User: The target is a four helix bundle protein from Planctomycetota: MSSADDEQLKRRYREFLDLLPLTIEIAGLAKNTSARSFGSEQMEARAQVLATAFKLARQVVRDAIKSP

The starting design is a minibinder: NPLEIPESTLEQMTLPGVMALLIVLLKMYAGLVRKGAKELARIVAENAARLIEYLKRELKAMGDIPEAREGMEELRKAMATHERIRRIAEAMS

The predicted pose of the binder on its target:
């Protein structure tokens, strides 16, 4: 792993962590929601929703910065 | 530490939400191990371990109810996955 590749991966991970509060809200996983079940099918679906919510959060922030 | 997930973040989530985050972290961990990104893989694995310990405490505090039993079963699967990825990372080093 080159030093430049390693730094890029860390930046992506830091972006994920920085956007995590917004991602949690978009995904409907914040405490004031009614999520209750831990079933395997529901947990895999929730993980996918979280991943999708992160992509949306990133897009919203990038759109807000870029200005039309 | 800017790459650690603070407990205060976990406290803002439902427990199924924390479990979903753990699943996402384990997928990241596996991918980083496959890429040979050893430093970041270790960091993500440590965050996953922190979520596992948090879930153990919180699920035990729920008592012996069906939701807690389901959560413990999912946590056991996640713990096995975490350990399997760690063994792969060791075998690759």
């Amino acid at each position: 792993m080159s030093s430049a590749d390693d730094e890029q991966l860390k930046r992506r991970y830091r972006e994920f962590l920085d956007l995590l509060p917004l991602t949690i809200e978009i995904a409907g996983l914040a405490k004031n929601t009614s999520a209750r079940s831990f079933g395997s099918e529901q947990m895999e679906a929730r993980a996918q929703v979280l991943a999708t919510a992160f992509k949306l959060a990133r897009q919203v922030v990038r759109d807000a910065i870029k200005s039309p | 530490n800017p790459l650690e997930i603070p407990e205060s973040t976990l406290e803002q989530m439902t427990l199924p939400g924390v479990m979903a985050l753990l699943i996402v972290l384990l997928k990241m961990y596996a991918g980083l191990v496959r890429k040979g990104a050893k430093e970041l893989a270790r960091i993500v694995a440590e965050n996953a371990a922190r979520l596992i310990e948090y879930l153990k405490r919180e699920l035990k505090a729920m008592g012996d109810i069906p939701e807690a039993r389901e959560g413990m079963e999912e946590l056991r699967k996640a713990m096995a996955t975490h350990e399997r990825i760690r063994r792969i990372a060791e075998a690759m080093s």

Where do they meet?

Advisor: The binder's helix 2 lies along a largely hydrophobic target surface that includes Phe16, Met43, Ala47 and Leu50. Its helices 3 and 4 reach the target's Tyr13 and Phe38, and its N-terminal stretch runs past the target's Arg14 to the loop around Leu29 and Lys31. All structures and binding effects here are computed estimates that await experimental testing. Each variant is compared with the template, the best design so far.

User: If P16V+M19F were the only difference from the starting template, would binding remain the same?

Advisor: No, it is predicted to fall sharply. In the template's helix 2, Pro16 nestles against the target's Ala35, Arg36, Phe38 and Arg46, while Met19 meets Phe38 and Met43. The variant has no reliable pose. Either replacement could spoil this close fit.

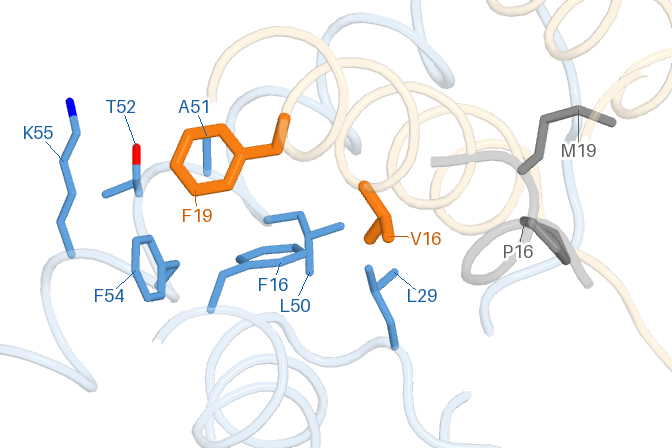
P16V+M19F laid onto the template's pose near target Phe16, Leu29 and Leu50, with old side chains gray, new ones orange and target residues blue. Each close-up shows one of several predicted models, with close polar atoms joined by dashes; a bond that most other predictions lack is treated as absent in the text.

User: Does M19G+G71E do anything to binding at all?

Advisor: Yes, it weakens predicted binding. Glu71 in helix 4 gains a hydrogen bond to the target's Gly39 backbone, but Gly19 gives up methionine's packing, and the binder's Leu15 and Pro16 lose the target's Phe38. Lost hydrophobic contact plausibly outweighs the new bond.

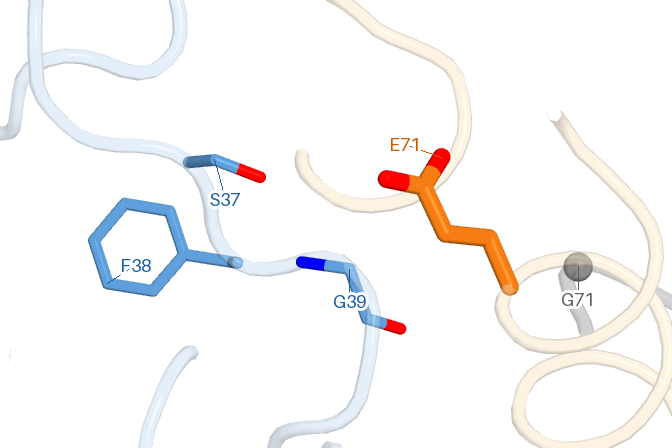
G71E by target Ser37, Phe38 and Gly39, with the old binder laid onto the new pose.

User: What does Q12R+M28I do to the strength of the complex?

Advisor: Nothing notable is predicted, so the template stays. Position 12 in helix 1 bonds to the target's Lys31 backbone to backbone, which arginine does equally well. In helix 2, Ile28 only grazes the target's Phe16, where methionine packs against both Tyr13 and Phe16, yet the pair shows no net cost.

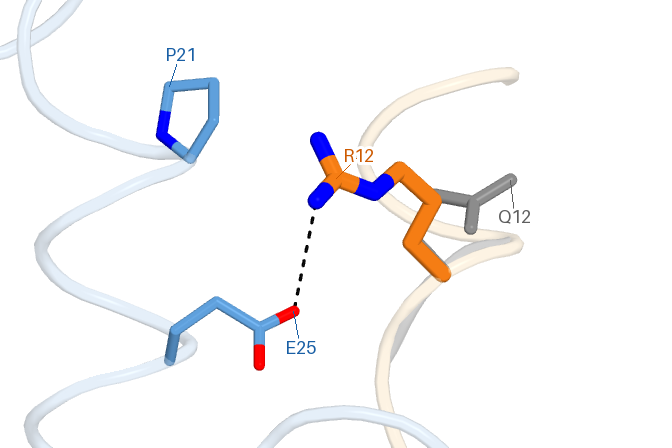
Q12R near target Pro21 and Glu25.

User: I'm curious whether G17Y+K35W leaves the target bound more firmly.

Advisor: No, far less firmly in the model. Both sit in helix 2. Tyr17 presses on the target's Leu29 and Arg46, and the binder's Thr14 loses its backbone-to-backbone bond with Leu29, suggesting that the ring crowds a space suited to glycine. Trp35 replaces a lysine near the target's Arg12 and just brushes Met1; it may share the blame.

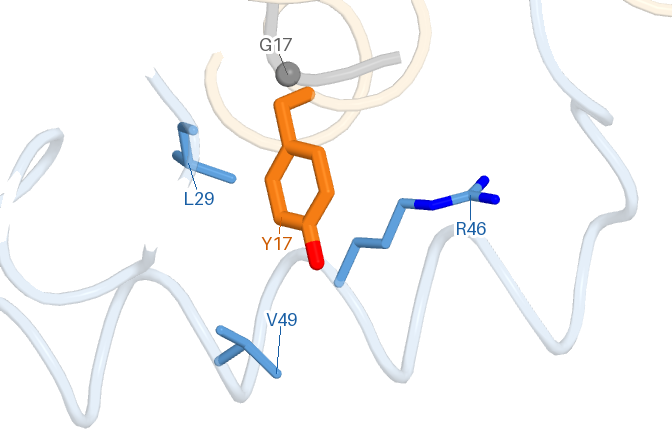
G17Y among target Leu29, Arg46 and Val49.

User: Evaluate the effect of M19L+E74Q on affinity.

Advisor: There is no discernible effect on predicted affinity, and neither is kept. Leu19 covers the target's Phe38 and Met43 as methionine does. Gln74 in helix 4 retains glutamate's packing and its hydrogen bond to the target's Ser40 side chain, losing only the bond to that residue's backbone.

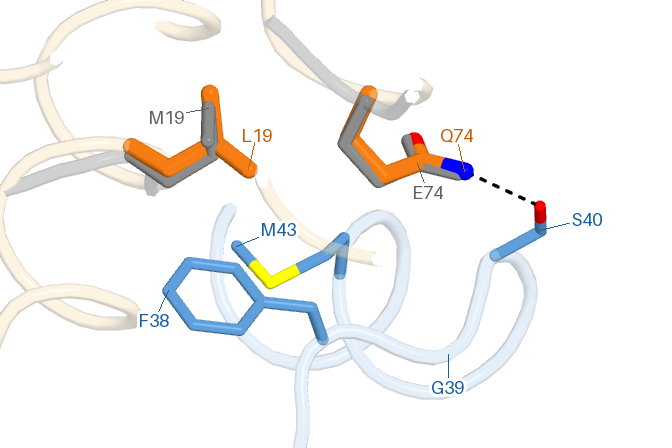
M19L+E74Q beside target Phe38, Gly39, Ser40 and Met43.

User: If N47L were the only change, would binding remain the same?

Advisor: No, it is expected to decrease. Asn47 in helix 3 hydrogen bonds to the target's Tyr13. Leucine cannot, and makes only glancing contact with Tyr13 and Leu17, so it seems to surrender a polar partner for little packing.

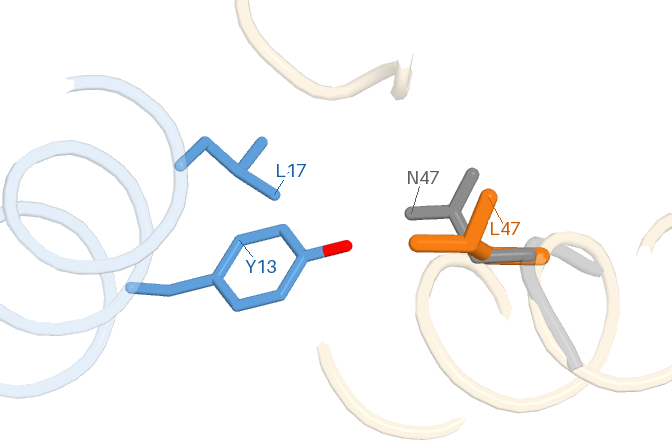
N47L near target Tyr13 and Leu17.

User: Does L59I do anything to binding?

Advisor: Not really, it is predicted to be neutral and is not adopted. Either side chain at this helix 3 position rests on the target's Phe38, which the binder's Met62 now also reaches. The spot appears to tolerate both hydrophobic shapes.

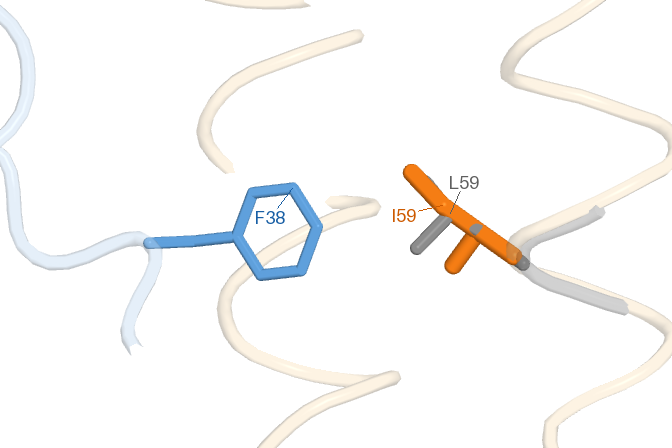
L59I beside target Phe38.

User: What does L15I+I23H do to the strength of the complex?

Advisor: It weakens the modelled complex. Both are in helix 2. Ile15 preserves leucine's contact with the target's Phe38, but His23 hardly reaches Ala47, whereas isoleucine packs on both Met43 and Ala47. A polar ring on that nonpolar patch is the likelier cause.

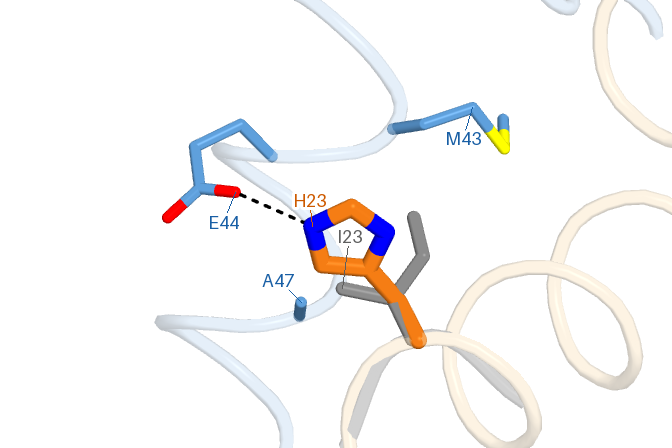
I23H near target Met43, Glu44 and Ala47.

User: Does P16Y leave the target bound more firmly?

Advisor: No, predicted binding is much weaker, and no convincing pose emerges. This mutation stands alone, so the loss traces to position 16. Compact proline suits the start of a helix, and tyrosine probably cannot fit its niche between the target's Phe38 and Arg46.

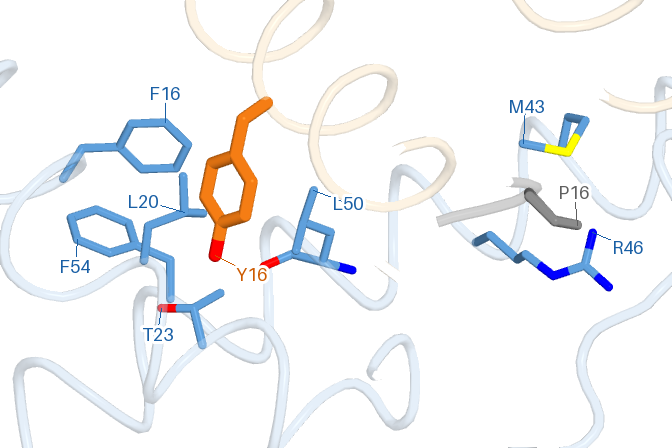
P16Y laid onto the template's pose near target Met43, Arg46 and Leu50.

User: How does P16I+K35M affect affinity?

Advisor: Predicted affinity drops steeply, again without a dependable pose. Met35 removes a positive charge near the target's Arg12, which seems unlikely to hurt. Suspicion falls on Ile16, since valine, tyrosine and isoleucine there all accompany the same collapse.

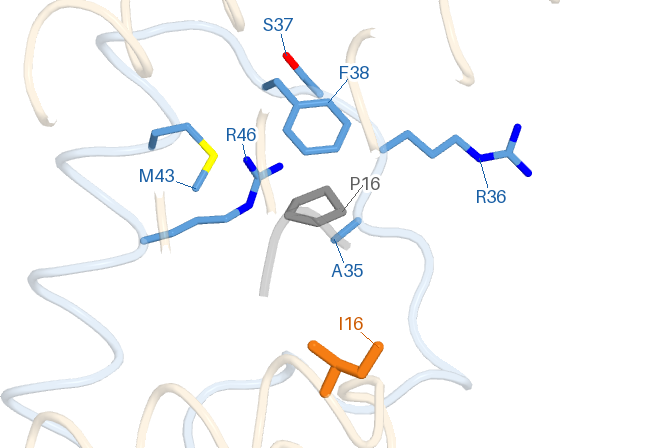
P16I laid onto the template's pose by target Ala35, Arg36, Phe38 and Arg46.

User: With M13F+M19L as the only difference, would binding remain the same?

Advisor: No, it is predicted to increase, and this becomes the template. Phe13, in the loop before helix 2, takes over methionine's contact with the target's Ile24, and Leu19 keeps Phe38 and Met43. The binder's Glu74 and Lys77 lose hydrogen bonds to the target's Ser40, so the contacts don't explain the gain. A rigid aromatic ring may cover Ile24 better, but neither mutation is tested alone.

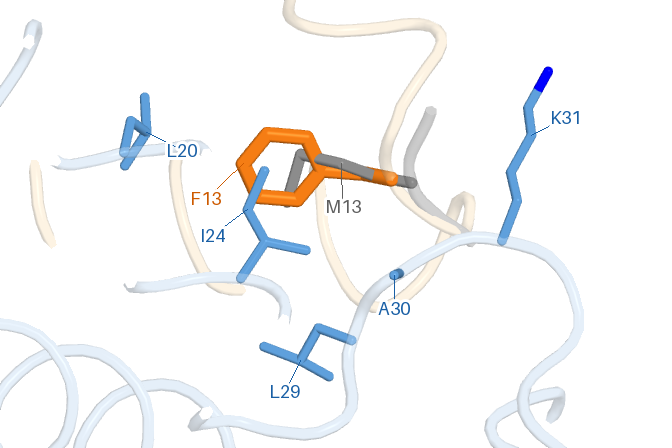
M13F near target Leu20, Ile24, Leu29 and Lys31.

User: Does E39K+K77M do anything to binding?

Advisor: Yes, the prediction is weaker binding. Glu39 in helix 3 forms a salt bridge with the target's Lys10, despite lying near Asp6. Lys39 holds no stable contact, probably because it faces a like charge in Lys10. Position 77 in helix 4 only skims the target's Ser40 with either side chain.

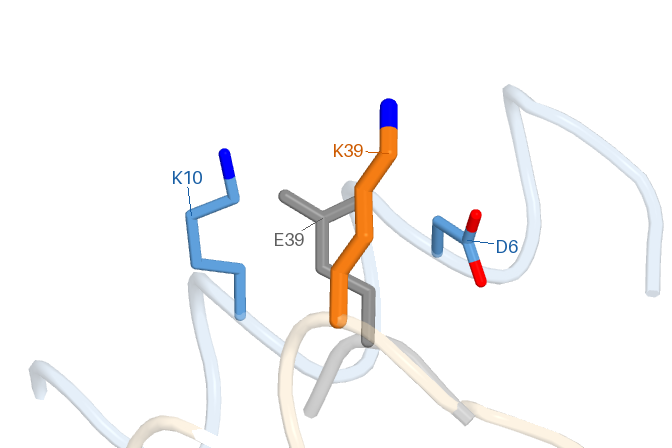
E39K near target Asp6 and Lys10.

User: What does K35V do to the strength of the complex?

Advisor: Nothing notable in the model, and Lys35 stays. Valine packs against the target's Met1, which lysine only brushes, but this contact with the tip of the chain apparently adds little.

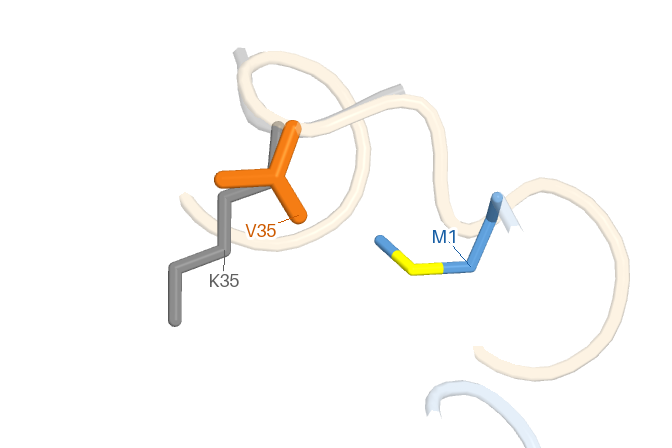
K35V beside target Met1.

User: Is the target held more firmly with K35W+V44Y?

Advisor: No, much less firmly, by prediction. Trp35 packs on the target's Met1, and Tyr44 in helix 3 contacts the target's Tyr13 as valine does. Around them, the binder's Met28 loses Tyr13, and its Pro2 and Leu3 lose the target's Arg14, although Leu3 and Ile43 gain contacts with Tyr13. Bulk at 44 may disturb this cluster, but Trp35 now appears in two poor variants and cannot be cleared.

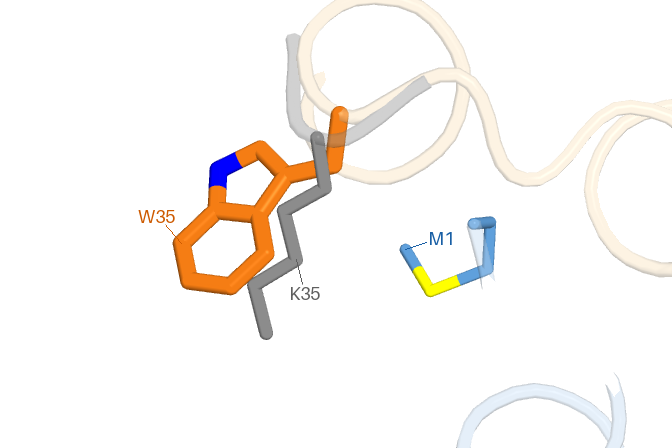
K35W beside target Met1.

User: Evaluate the effect of A20E+E70T on affinity.

Advisor: Computed affinity decreases. Ala20 in helix 2 touches the target's Arg46; glutamate adds a salt bridge to it and reaches Leu29, Met43 and Ala47. However, the binder's Pro16 loses Arg46, and Thr14 loses a bond to the target's Leu29 backbone. Thr70 in helix 4 settles on the target's Phe38, which glutamate only grazes. Wedging a larger, charged group into the center may cost more than the bridge returns.

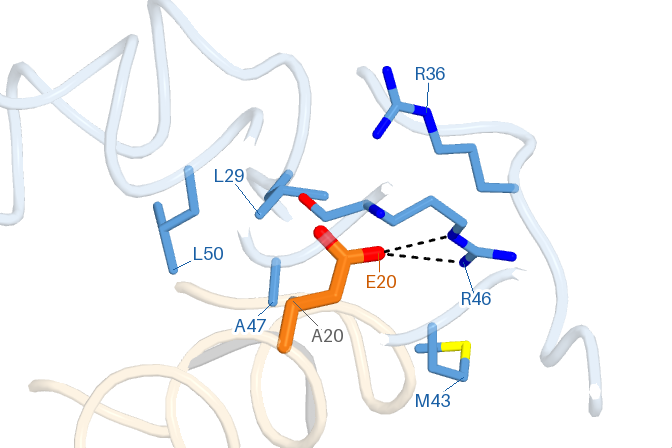
A20E among target Leu29, Met43, Arg46 and Ala47.

User: If only E11Q+E67F differed from the template, would binding remain the same?

Advisor: No, it is predicted to decrease. Gln11 in helix 1 keeps its backbone bond to the target's Lys31. Phe67 in helix 4 spreads over the target's Arg36, Ser37 and Phe38, where glutamate scarcely reaches, and bonds to Ser40 return. But the binder's Leu15 loses Phe38, so the ring may displace useful packing.

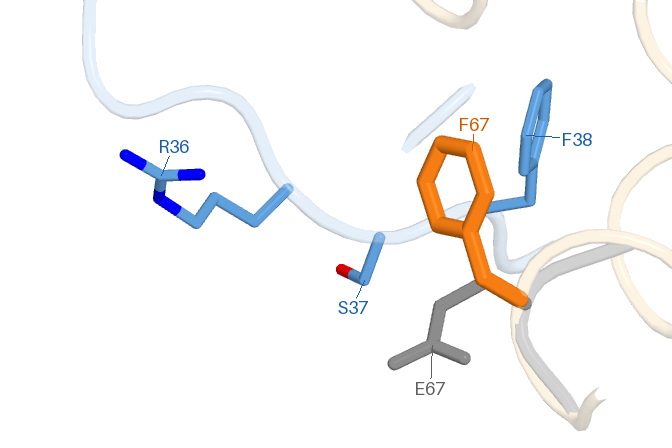
E67F by target Arg36, Ser37 and Phe38.

User: Does T14S do anything to binding at all?

Advisor: Yes, it strengthens predicted binding and joins the template. Serine, just before helix 2, preserves both of threonine's hydrogen bonds to the target's Leu29 backbone. The binder's Glu74 and Lys77 regain the target's Ser40, while Glu11 loses its bond to Lys31. Dropping a methyl group may let the loop sit more comfortably, though the contacts don't settle this.

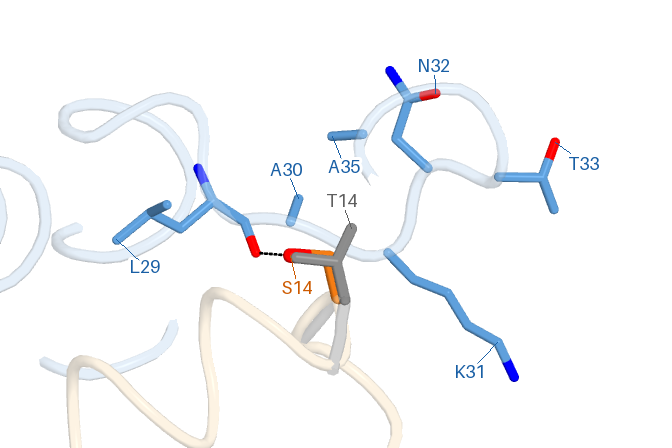
T14S beside target Leu29, Ala30, Lys31 and Ala35.

User: What does P2E+K27R do to the strength of the complex?

Advisor: It strengthens the modelled complex, and both are carried forward. At the N-terminus, Glu2 keeps proline's packing on the target's Arg14 and adds a salt bridge. Arg27 in helix 2 maintains lysine's bridge to the target's Glu44. The added charge pair is a plausible reason, but either mutation could contribute.

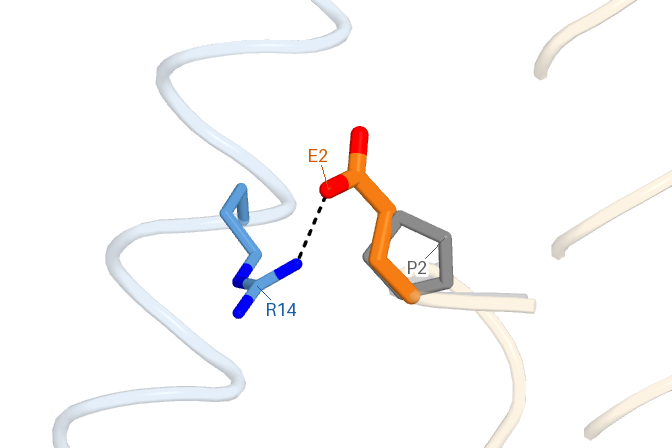
P2E beside target Arg14.

User: Which design is best overall?

Advisor: That variant, which carries P2E+M13F+T14S+M19L+K27R. It has a confidently modelled interface and is predicted to bind far better than the start: NELEIPESTLEQFSLPGVLALLIVLLRMYAGLVRKGAKELARIVAENAARLIEYLKRELKAMGDIPEAREGMEELRKAMATHERIRRIAEAMS

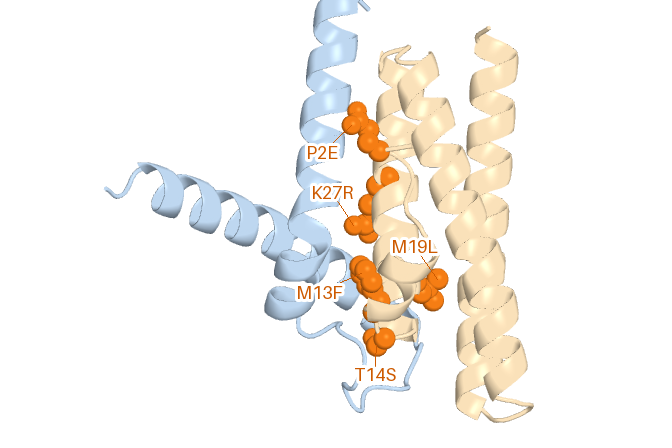
The final complex, with the target pale blue, the binder pale orange and side chains that differ from the start as orange spheres.

User: What does this target want from a binder?

Advisor: The predictions favor a snug, nonpolar helix 2. That means proline at binder position 16, small residues at 17 and 20, and aliphatic side chains at 15, 19, 21, 23 and 24 to cover the target's Phe16, Phe38, Met43, Ala47 and Leu50. In the preceding loop, they favor serine at 14 bonding to the target's Leu29 backbone, and phenylalanine at 13 on Ile24, paired with leucine at 19.

Around that core, they favor matched polar partners: the binder's Asn47 for the target's Tyr13, Glu2 for Arg14, Glu39 for Lys10, Arg27 for Glu44, and a hydrogen-bonding side chain at 74 for Ser40.

They argue against replacing Pro16 or putting leucine at 47. With less certainty, since these mutations come in pairs, they disfavor large rings at 17, 35, 44 and 67, glycine at 19, glutamate at 20, histidine at 23 and lysine at 39. New contacts tend not to pay when they displace existing packing or backbone bonds.